# Mutations in an antibody Fv modelled against a bacterial helix-turn-helix protein

The target was a bacterial helix-turn-helix domain-containing protein.

Target sequence: MEVTLLDINMSNINDVERWISLEEIAKHVGCSKDTIRAWIKKGTIPYHKVGRMYKFKISEVDAWIESGQSADADK

Starting Fv, numbered sequentially along each chain: VH: DVQLVESGGGLVQPGGSRKLSCAASGFNYRLFEMHWVRQAPEKGLEWVAYISQDGTTKYYADTVKGRFTISRDNPKNTLFLQMTSLRSEDTAMYYCARAYRGGYTPYGRMSVWGAGTTVTVSS VL: DIQLTQSPASLAVSLGQRVTISCRASESVYYNGNNLLQWYQQKPGQPPKLLIYAASRLQSGVPARFSGSGSGTDFSLNIHPVEEDDIAMYFCQQTVRNPLTFGGGTKLEIK

Folding the sequences together gives this model.
């Protein structure tokens, strides 16, 4: 039973979404960097940590905002 | 849960006035642009008005310009449409819709709509 | 103003068939890497519901049997397989320029 990681990656190669910086996601959402940092501190915004940097997928953050979960984070 | 609820519709005489409200709940209202869209009986959709997230930018369809005013009260999660000098052709179901602009596009997609409120302009 | 012309105005198909609805814009709706063209479904007595945005992106919670394609001025909504729940009006919309405009609508019936 041998399904290689390469075979899986080839099927998804054009679907991989770029991970963006904290500054970029703040611009995208239309809020301050401090608002993003507060959401990170509360552990509510979907993020990925790469070393000391926080990275974001636009699709994940947009879904989180549109679901209404960001309203709970501001409380 | 994400919800928009319009109110303030009803029967009004030509030349009259009416103020519609749209109550938002379940999402971070201040992050969203808002629209009014109307639909006359058995007709298509007509965009009516737009307001930016902070309420400082407003646009109107030519058919209502000078007669309708869109406004919002972000602390109260409420959108308004003040209508004046109403005409029979303003008879429609009025929807509020939230738009998420994301990615600095000119205007966002209308991802959530209210159920609408009917304005009927008739003698 | 960007006019959106939908075709056909109405159609009736059998359950399980493929439906293609066209939307043609009088000017390009392309902006900054995206075609800002949406598709909405409106069932009788209900508000519109967003199906597709940016021409081809499926809105969260919308079944995968809905898809969108096209670029520039020519766009299509595809439904396959058609189900009874799909009886509705369908509208395209552009969000690239004020005034925002909708297509005239397409009525889908099941035969």
């Amino acid at each position: 039973m041998e399904v290689t990681l390469l075979d899986i990656n080839m099927s998804n190669i054009n679907d991989v979404e770029r991970w963006i910086s904290l500054e970029e996601i703040a611009k995208h959402v239309g809020c301050s960097k401090d608002t993003i940092r507060a959401w990170i501190k509360k552990g509510t915004i979907p993020y990925h940590k790469v070393g000391r940097m926080y990275k974001f997928k636009i699709s994940e953050v947009d879904a989180w905002i549109e679901s209404g979960q960001s309203a709970d984070a501001d409380k | 849960d994400v919800q928009l609820v319009e109110s303030g519709g009803g029967l009004v005489q030509p030349g009259g006035s009416r103020k519609l409200s749209c109550a938002a709940s379940g999402f971070n209202y201040r992050l969203f642009e808002m629209h009014w869209v109307r639909q006359a009986p058995e007709k298509g959709l007509e965009w009516v008005a737009y307001i930016s997230q902070d309420g400082t930018t407003k646009y109107y369809a030519d058919t209502v310009k000078g007669r309708f005013t869109i406004s919002r009260d972000n602390p109260k999660n409420t959108l308004f449409l003040q209508m004046t000098s109403l005409r029979s052709e303003d008879t429609a179901m009025y929807y509020c819709a939230r738009a998420y602009r994301g990615g600095y596009t000119p205007y966002g997609r209308m991802s959530v709509w209210g159920a609408g409120t009917t304005v009927t302009v008739s003698s | 103003d960007i006019q959106l012309t939908q075709s056909p105005a109405s159609l009736a198909v059998s359950l399980g068939q493929r439906v293609t609805i066209s939307c043609r814009a009088s000017e390009s709706v392309y902006y900054n890497g995206n075609n800002l063209l949406q598709w909405y479904q409106q069932k009788p007595g209900q508000p519109p519901k967003l199906l597709i945005y940016a021409a081809s992106r499926l809105q969260s919670g919308v079944p995968a049997r809905f898809s969108g394609s096209g670029s520039g001025t020519d766009f299509s909504l595809n439904i396959h397989p058609v189900e009874e729940d799909d009886i509705a009006m369908y509208f395209c919309q552009q969000t690239v320029r004020n005034p925002l405009t909708f297509g005239g609508g397409t009525k889908l019936e099941i035969k």

All structures and changes in binding described here were predicted by calculation, and none was measured.

## VH tyrosine 104 to leucine

The first design changed VH tyrosine 104 to leucine in CDR-H3, where the ring had rested against Lys27 and His28 on a target helix. The calculation showed no clear preference between this design and the starting Fv, which remained the incumbent. Leucine made no persistent contact with the target, suggesting that the ring's packing contributed little in this pose.

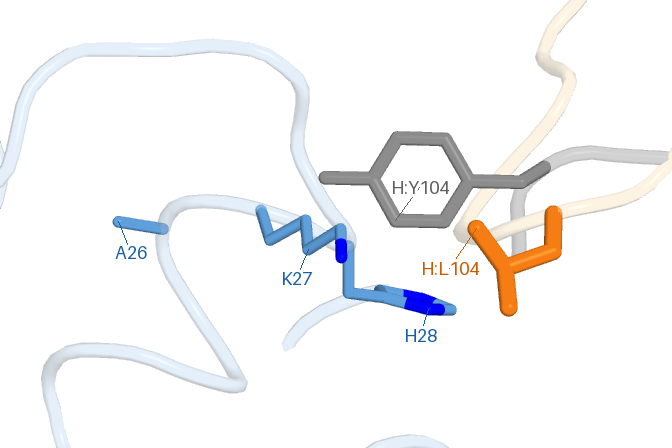
VH tyrosine 104 to leucine near target Lys27 and His28, with the old side chain in gray, the new one in orange and target residues in blue. Each close-up shows one of several predicted models, with close polar atoms joined by dashes; the description keeps to bonds found in a majority of the models.

## VH leucine 31 to tyrosine and tyrosine 100 to histidine

This design combined VH leucine 31 to tyrosine, in CDR-H1, with tyrosine 100 to histidine. Leu31 had lain against target Val29 and Ile65, while Tyr100 had hydrogen-bonded to target Asp62 and packed against Asp62, Ile65 and Glu66. The pair was disfavored by the calculation. No reliable arrangement of the complex emerged, so new contacts could not be assigned. Tyrosine may have been too bulky at 31, or histidine too short at 100, but the effects could not be separated.

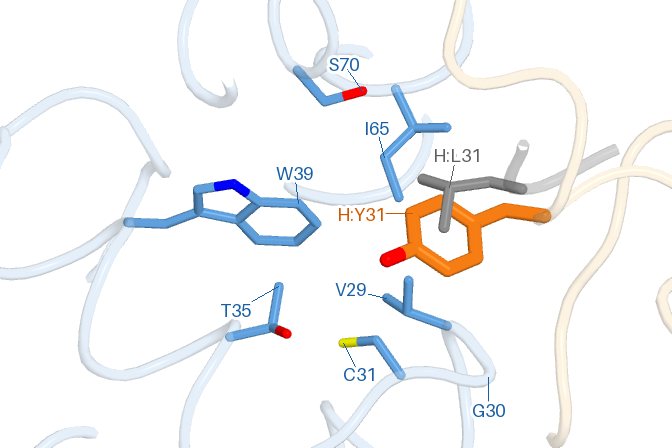
VH leucine 31 to tyrosine, with target Val29, Trp39 and Ile65 among the surrounding residues.

## VH leucine 31 to aspartate

VH leucine 31 to aspartate altered only the side chain touching target Val29 and Ile65. The design was a poorer predicted binder than the incumbent. Its placement on the target was uncertain, but a plausible explanation was that a short carboxylate, costly to strip of water, could not replace leucine on a hydrophobic patch.

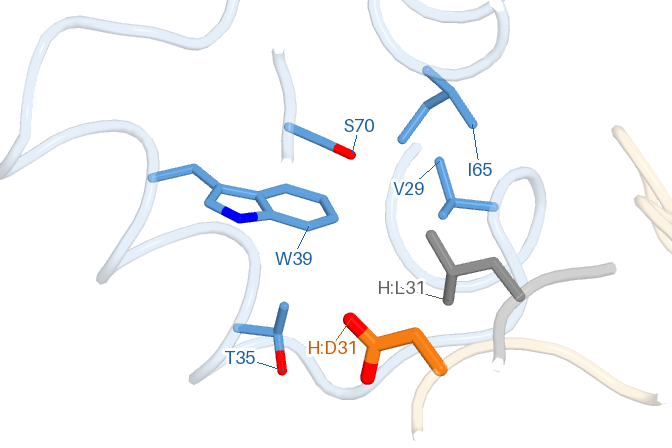
VH leucine 31 to aspartate beside target Val29, Trp39 and Ile65.

## VH leucine 31 to lysine

With VH leucine 31 to lysine, a long, positively charged residue replaced the one packed against target Val29 and Ile65. This mutation was predicted to destabilize the complex, and the model again failed to settle on a binding mode. Since neither charge was tolerated, the patch probably required a nonpolar partner, a reading also compatible with the design containing the larger, partly polar tyrosine.

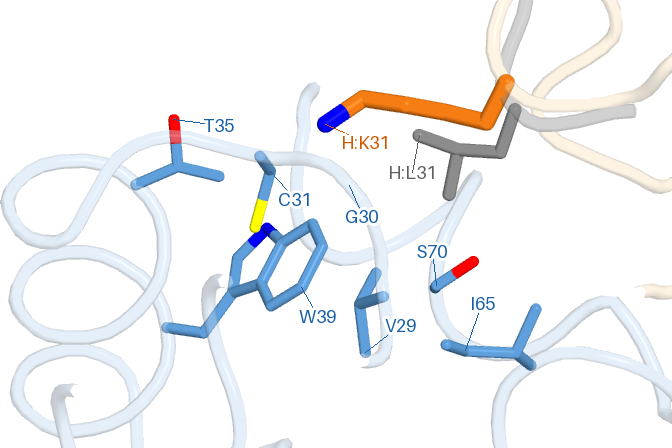
VH leucine 31 to lysine, with the variant laid onto the earlier design's pose near target Val29, Trp39 and Ile65.

## VH tyrosine 100 to arginine and serine 111 to glycine

VH tyrosine 100 to arginine was paired with serine 111 to glycine, both in CDR-H3. The tyrosine had spanned target Asp62, Ile65 and Glu66, and the serine had hydrogen-bonded to Glu66. Predicted binding was essentially unchanged, and the incumbent was retained.

Arg100 formed a salt bridge with target Asp62, packed against Ile65 and hydrogen-bonded to the His28 backbone, while Gly111 made no lasting contact. Elsewhere, VH Asn28 gained a hydrogen bond to target Ser70 and VH Phe32 reached target Glu66, but VH Arg98 lost its salt bridge and VH Tyr104 left target Lys27. Arginine, with a long aliphatic stem and a hydrogen-bonding tip, apparently could cover much of tyrosine's role.

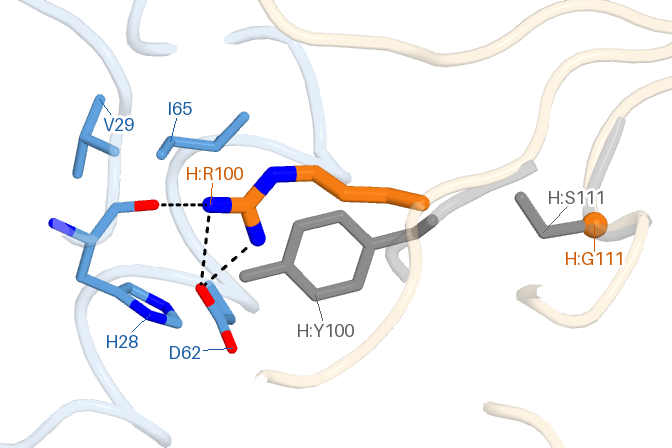
VH tyrosine 100 to arginine and serine 111 to glycine, with the old binder laid onto the new pose and target His28, Asp62 and Ile65 shown.

## VH glycine 103 to tyrosine and arginine 109 to lysine

This design introduced VH glycine 103 to tyrosine and arginine 109 to lysine in CDR-H3. The glycine backbone had hydrogen-bonded to target His28, and the arginine had formed a salt bridge with target Glu66. The combination was favored by the calculation and became the incumbent, carrying both mutations forward.

In a shifted pose, Tyr103 packed against target Glu17 and Ile58, its backbone hydrogen-bonding to Asp62, while Lys109 preserved the salt bridge. VH Asn28 gained a bond to the target Ser70 backbone. VH Arg98 lost its salt bridge and VH Ser111 its hydrogen bond, both with target Glu66, and VH Tyr104 left target Lys27. Extra surface buried by the ring was a plausible source of the gain, although neither mutation was tested alone.

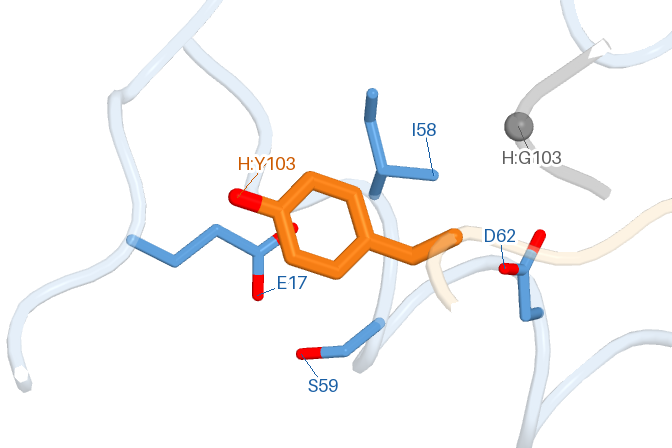
VH glycine 103 to tyrosine, with the old binder laid onto the new pose near target Glu17, Ile58 and Asp62.

## VH phenylalanine 32 to tyrosine and arginine 101 to tyrosine

VH phenylalanine 32 to tyrosine was combined with arginine 101 to tyrosine. In the incumbent, Phe32 of CDR-H1 lay against target Ile65 and Glu66, whereas Arg101 of CDR-H3 only grazed target His28. The design scored about level with the incumbent and was not adopted.

Tyr32 kept the Ile65 packing and hydrogen-bonded to the backbone of Ile65 and Glu66, while Tyr101 remained peripheral. As the pose moved, VH Leu31, Gln53 and Tyr100 gained contacts with target Trp39, Val29 and His28, respectively. VH Arg98 and Tyr100 lost interactions with target Glu66, and VH Tyr103 left target Ile58. The gains and losses may simply have cancelled.

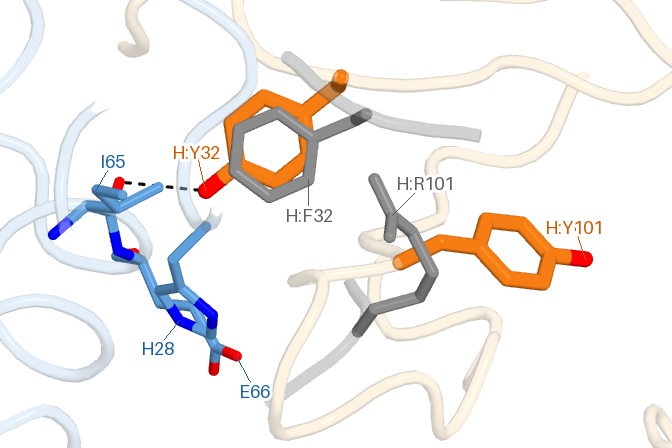
VH phenylalanine 32 to tyrosine and arginine 101 to tyrosine, with target His28, Ile65 and Glu66.

## VH glycine 26 to tyrosine

VH glycine 26 to tyrosine added a ring to CDR-H1 at a position that had only brushed target Ser67, Gly68 and Ala71. The mutation was computed to be roughly neutral, so the incumbent stood. Although the pose shifted, the tyrosine merely skirted Gly68 and Ala71, apparently finding little surface to bury.

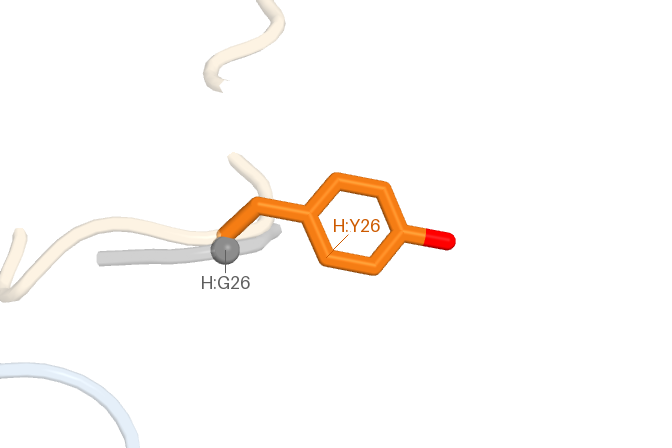
VH glycine 26 to tyrosine, with no target residue close enough to be drawn.

## VH arginine 98 to glutamate and tyrosine 100 to valine

VH arginine 98 to glutamate accompanied tyrosine 100 to valine. Arg98, in CDR-H3, had packed against target Glu66 and hydrogen-bonded to its backbone, and Tyr100 had engaged target Asp62, Ile65 and Glu66. The design scored far below the incumbent, and no dependable pose was obtained. Glutamate would be expected to repel Glu66, while valine lacked the reach and polar tip shared by tyrosine and arginine. Either or both could have accounted for the loss.

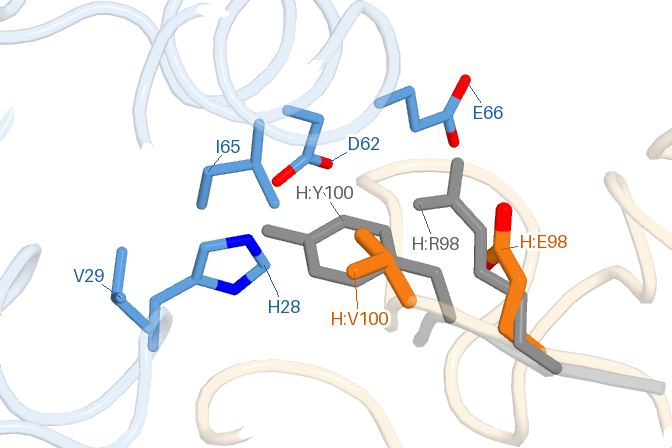
VH arginine 98 to glutamate and tyrosine 100 to valine, shown with target Asp62, Ile65 and Glu66.

## VH tyrosine 103 to glutamine and lysine 109 to glycine

This design made the mutations VH tyrosine 103 to glutamine and lysine 109 to glycine. Tyr103 had contacted target Glu17, Ile58 and Asp62, and Lys109 had paired with target Glu66. Together they were computed to be unfavorable.

Gln103 only just reached Asp62, and Gly109 held no stable contact. In the altered pose, VH Tyr100 lost its hold on target Asp62 and Ile65. VH Arg98 recovered its salt bridge and VH Asn28 and Arg101 gained bonds to the target backbone, evidently without compensating. The ring, the positive charge or both therefore seemed to support the interface.

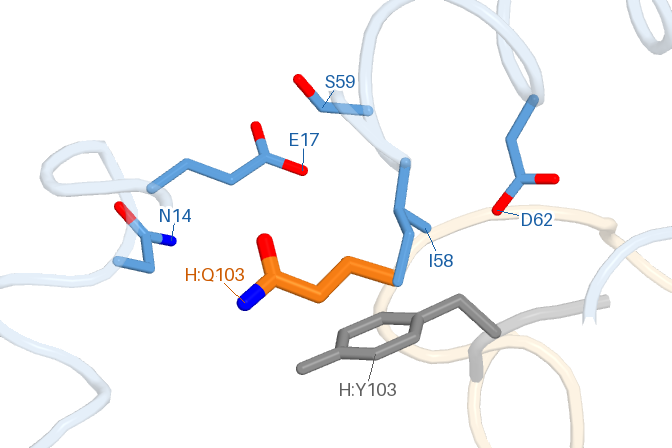
VH tyrosine 103 to glutamine near target Glu17, Ile58 and Asp62.

## VH tyrosine 103 to phenylalanine

VH tyrosine 103 to phenylalanine removed only the hydroxyl from the ring lying against target Glu17 and Ile58. The calculation neither favored nor disfavored it appreciably, and tyrosine was kept. Phenylalanine packed against target Thr4 and Ile58 and retained the backbone bond to Asp62, although the pose moved and VH Asn28 lost its bond to the target Ser70 backbone. The hydroxyl thus appeared dispensable in this background.

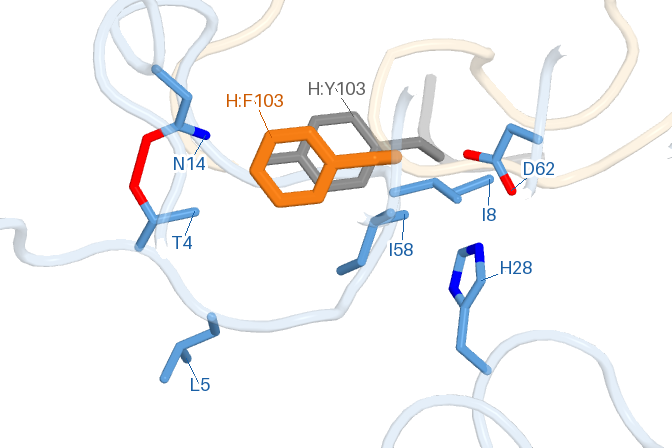
VH tyrosine 103 to phenylalanine, with target Thr4, Ile58 and Asp62 among the residues drawn.

## VH glycine 26 to alanine

VH glycine 26 to alanine placed a methyl group on the residue at the fringe of target Ser67, Gly68 and Ala71. The result was neither a better nor a poorer predicted binder, and the incumbent remained. Alanine scarcely met Gly68 and Ala71. VH Asn28 again lost its bond to the target Ser70 backbone, suggesting that this bond was individually of little consequence.

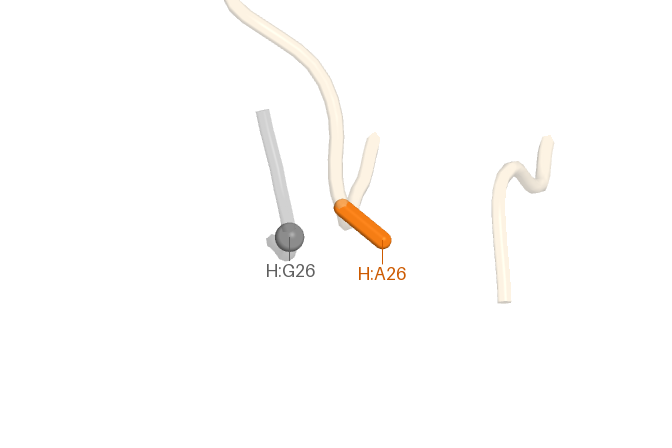
VH glycine 26 to alanine, with no target residue near enough to appear.

## VH phenylalanine 27 to tyrosine

VH phenylalanine 27 to tyrosine modified a CDR-H1 residue in glancing contact with target Gly68 and Ala71. It was predicted to leave the stability of the complex much as it was, and was not carried forward. The tyrosine stayed equally marginal, its hydroxyl apparently finding no target partner. With a shift in pose, VH Asn28 exchanged its bond to the target Ser70 backbone for one to that of Ala71.

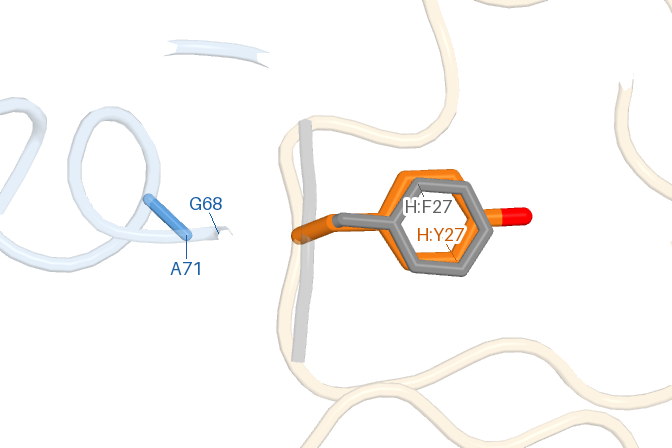
VH phenylalanine 27 to tyrosine, with the old binder laid onto the new pose beside target Gly68 and Ala71.

## VH asparagine 28 to arginine and lysine 109 to tyrosine

VH asparagine 28 to arginine was introduced with lysine 109 to tyrosine. Asn28, in CDR-H1, had hydrogen-bonded to target Ser70 and Asp74, and Lys109 had been salt-bridged to target Glu66. The pair was strongly disfavored by the calculation, which could not place the Fv with confidence. Arginine may have been too long for the asparagine's site despite the nearby acid. Tyrosine also removed the charge at 109, as glycine had in another disfavored design, although neither case isolated that loss.

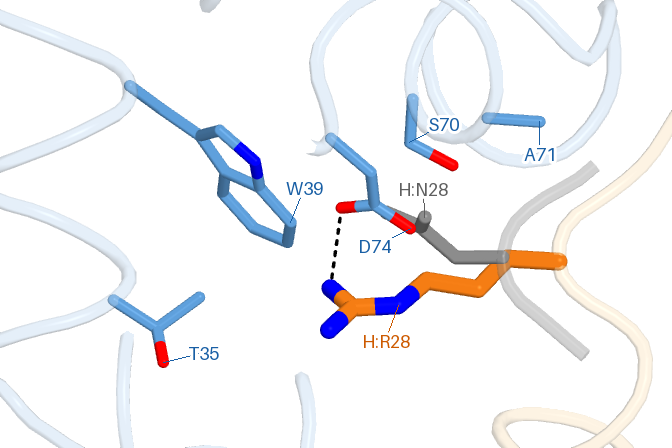
VH asparagine 28 to arginine near target Ser70, Ala71 and Asp74.

## VH glycine 26 to asparagine

VH glycine 26 to asparagine put an amide at the position bordering target Ser67, Gly68 and Ala71. The design scored on a par with the incumbent, which was retained. Like tyrosine and alanine, asparagine hardly touched Gly68 and Ala71, so this position probably lay too far out for its chemistry to matter.

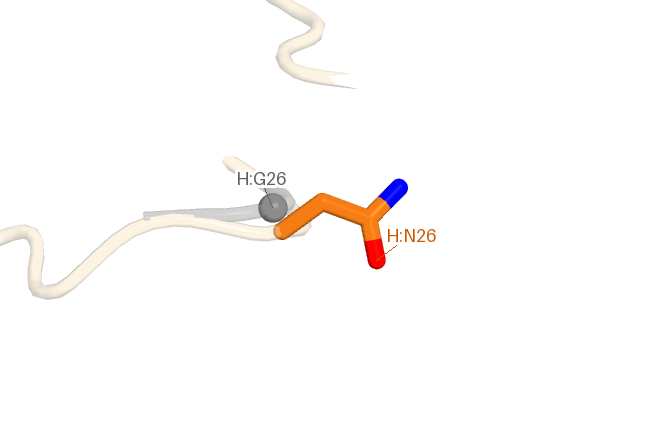
VH glycine 26 to asparagine, with no target residue within drawing range.

## VL asparagine 34 to tyrosine

VL asparagine 34 to tyrosine changed a CDR-L1 residue that had made no consistent contact with the target. The mutation was predicted to stabilize the complex greatly, and this design became the incumbent.

Tyr34 made no sustained target contact either, so its own contacts did not explain the gain. The pose shifted, however, and VH Leu31 reached target Trp39. VH Tyr103 gave up target Ile58 and Asp62 to pack against and hydrogen-bond to Lys27. The new ring may have acted indirectly, perhaps by influencing the conformation of CDR-H3.

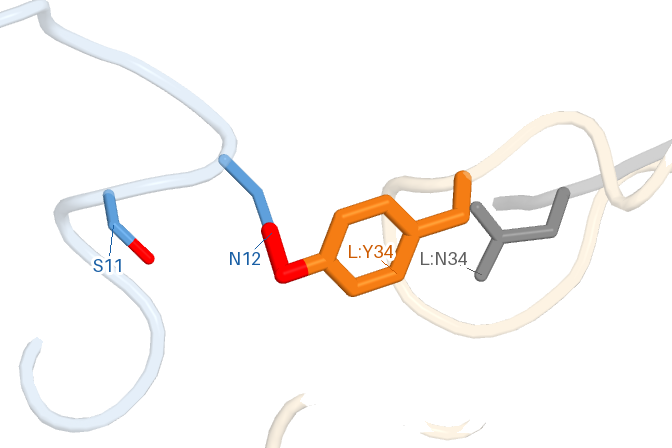
VL asparagine 34 to tyrosine, with target Ser11 and Asn12.

## The resulting Fv

The best design carried VH glycine 103 to tyrosine, VH arginine 109 to lysine and VL asparagine 34 to tyrosine. It was a far better predicted binder than the starting Fv, and its interface was modelled with confidence.

Final sequence: VH: DVQLVESGGGLVQPGGSRKLSCAASGFNYRLFEMHWVRQAPEKGLEWVAYISQDGTTKYYADTVKGRFTISRDNPKNTLFLQMTSLRSEDTAMYYCARAYRGYYTPYGKMSVWGAGTTVTVSS VL: DIQLTQSPASLAVSLGQRVTISCRASESVYYNGYNLLQWYQQKPGQPPKLLIYAASRLQSGVPARFSGSGSGTDFSLNIHPVEEDDIAMYFCQQTVRNPLTFGGGTKLEIK

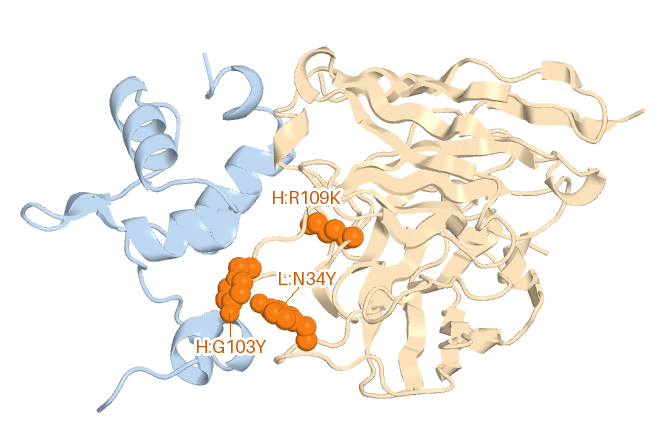
The whole final complex, with the target in pale blue, the binder in pale orange and side chains differing from the start as orange spheres.

## What the predictions favored against this target

The modelled interface was carried by CDR-H1 and CDR-H3. The predictions favored an aliphatic residue at VH 31, where leucine covered target Val29, Trp39 and Ile65, with an aromatic ring at VH 32 against target Ile65 and Glu66. VH 100 appeared to need a long side chain with a hydrogen-bond donor, such as tyrosine or arginine, to bridge target Ile65 and Asp62.

The target's acidic residues were met by positive and polar partners. Target Glu66 engaged VH Arg98, Lys109 and Ser111, while target Asp74 engaged VH Asn28 and Arg30. The favored designs had an aromatic residue at VH 103, which ultimately lay against target Lys27 and His28. Beside it, VH Tyr104 packed against target Ile20, Glu24, His28 and Ile58, and VH Thr105 hydrogen-bonded to target Asp62, so the early tolerance of leucine at 104 might not hold in this pose. Tyrosine at VL 34 was strongly favored despite lacking a stable target contact.

The mutations tried at VH 26 and 27 offered no predicted benefit. The calculations argued most directly against a charged residue at VH 31. On the weaker evidence of paired mutations, they also argued against tyrosine at VH 31, arginine at VH 28, an acid at VH 98, short side chains at VH 100, and loss of the ring at VH 103 or the positive charge at VH 109.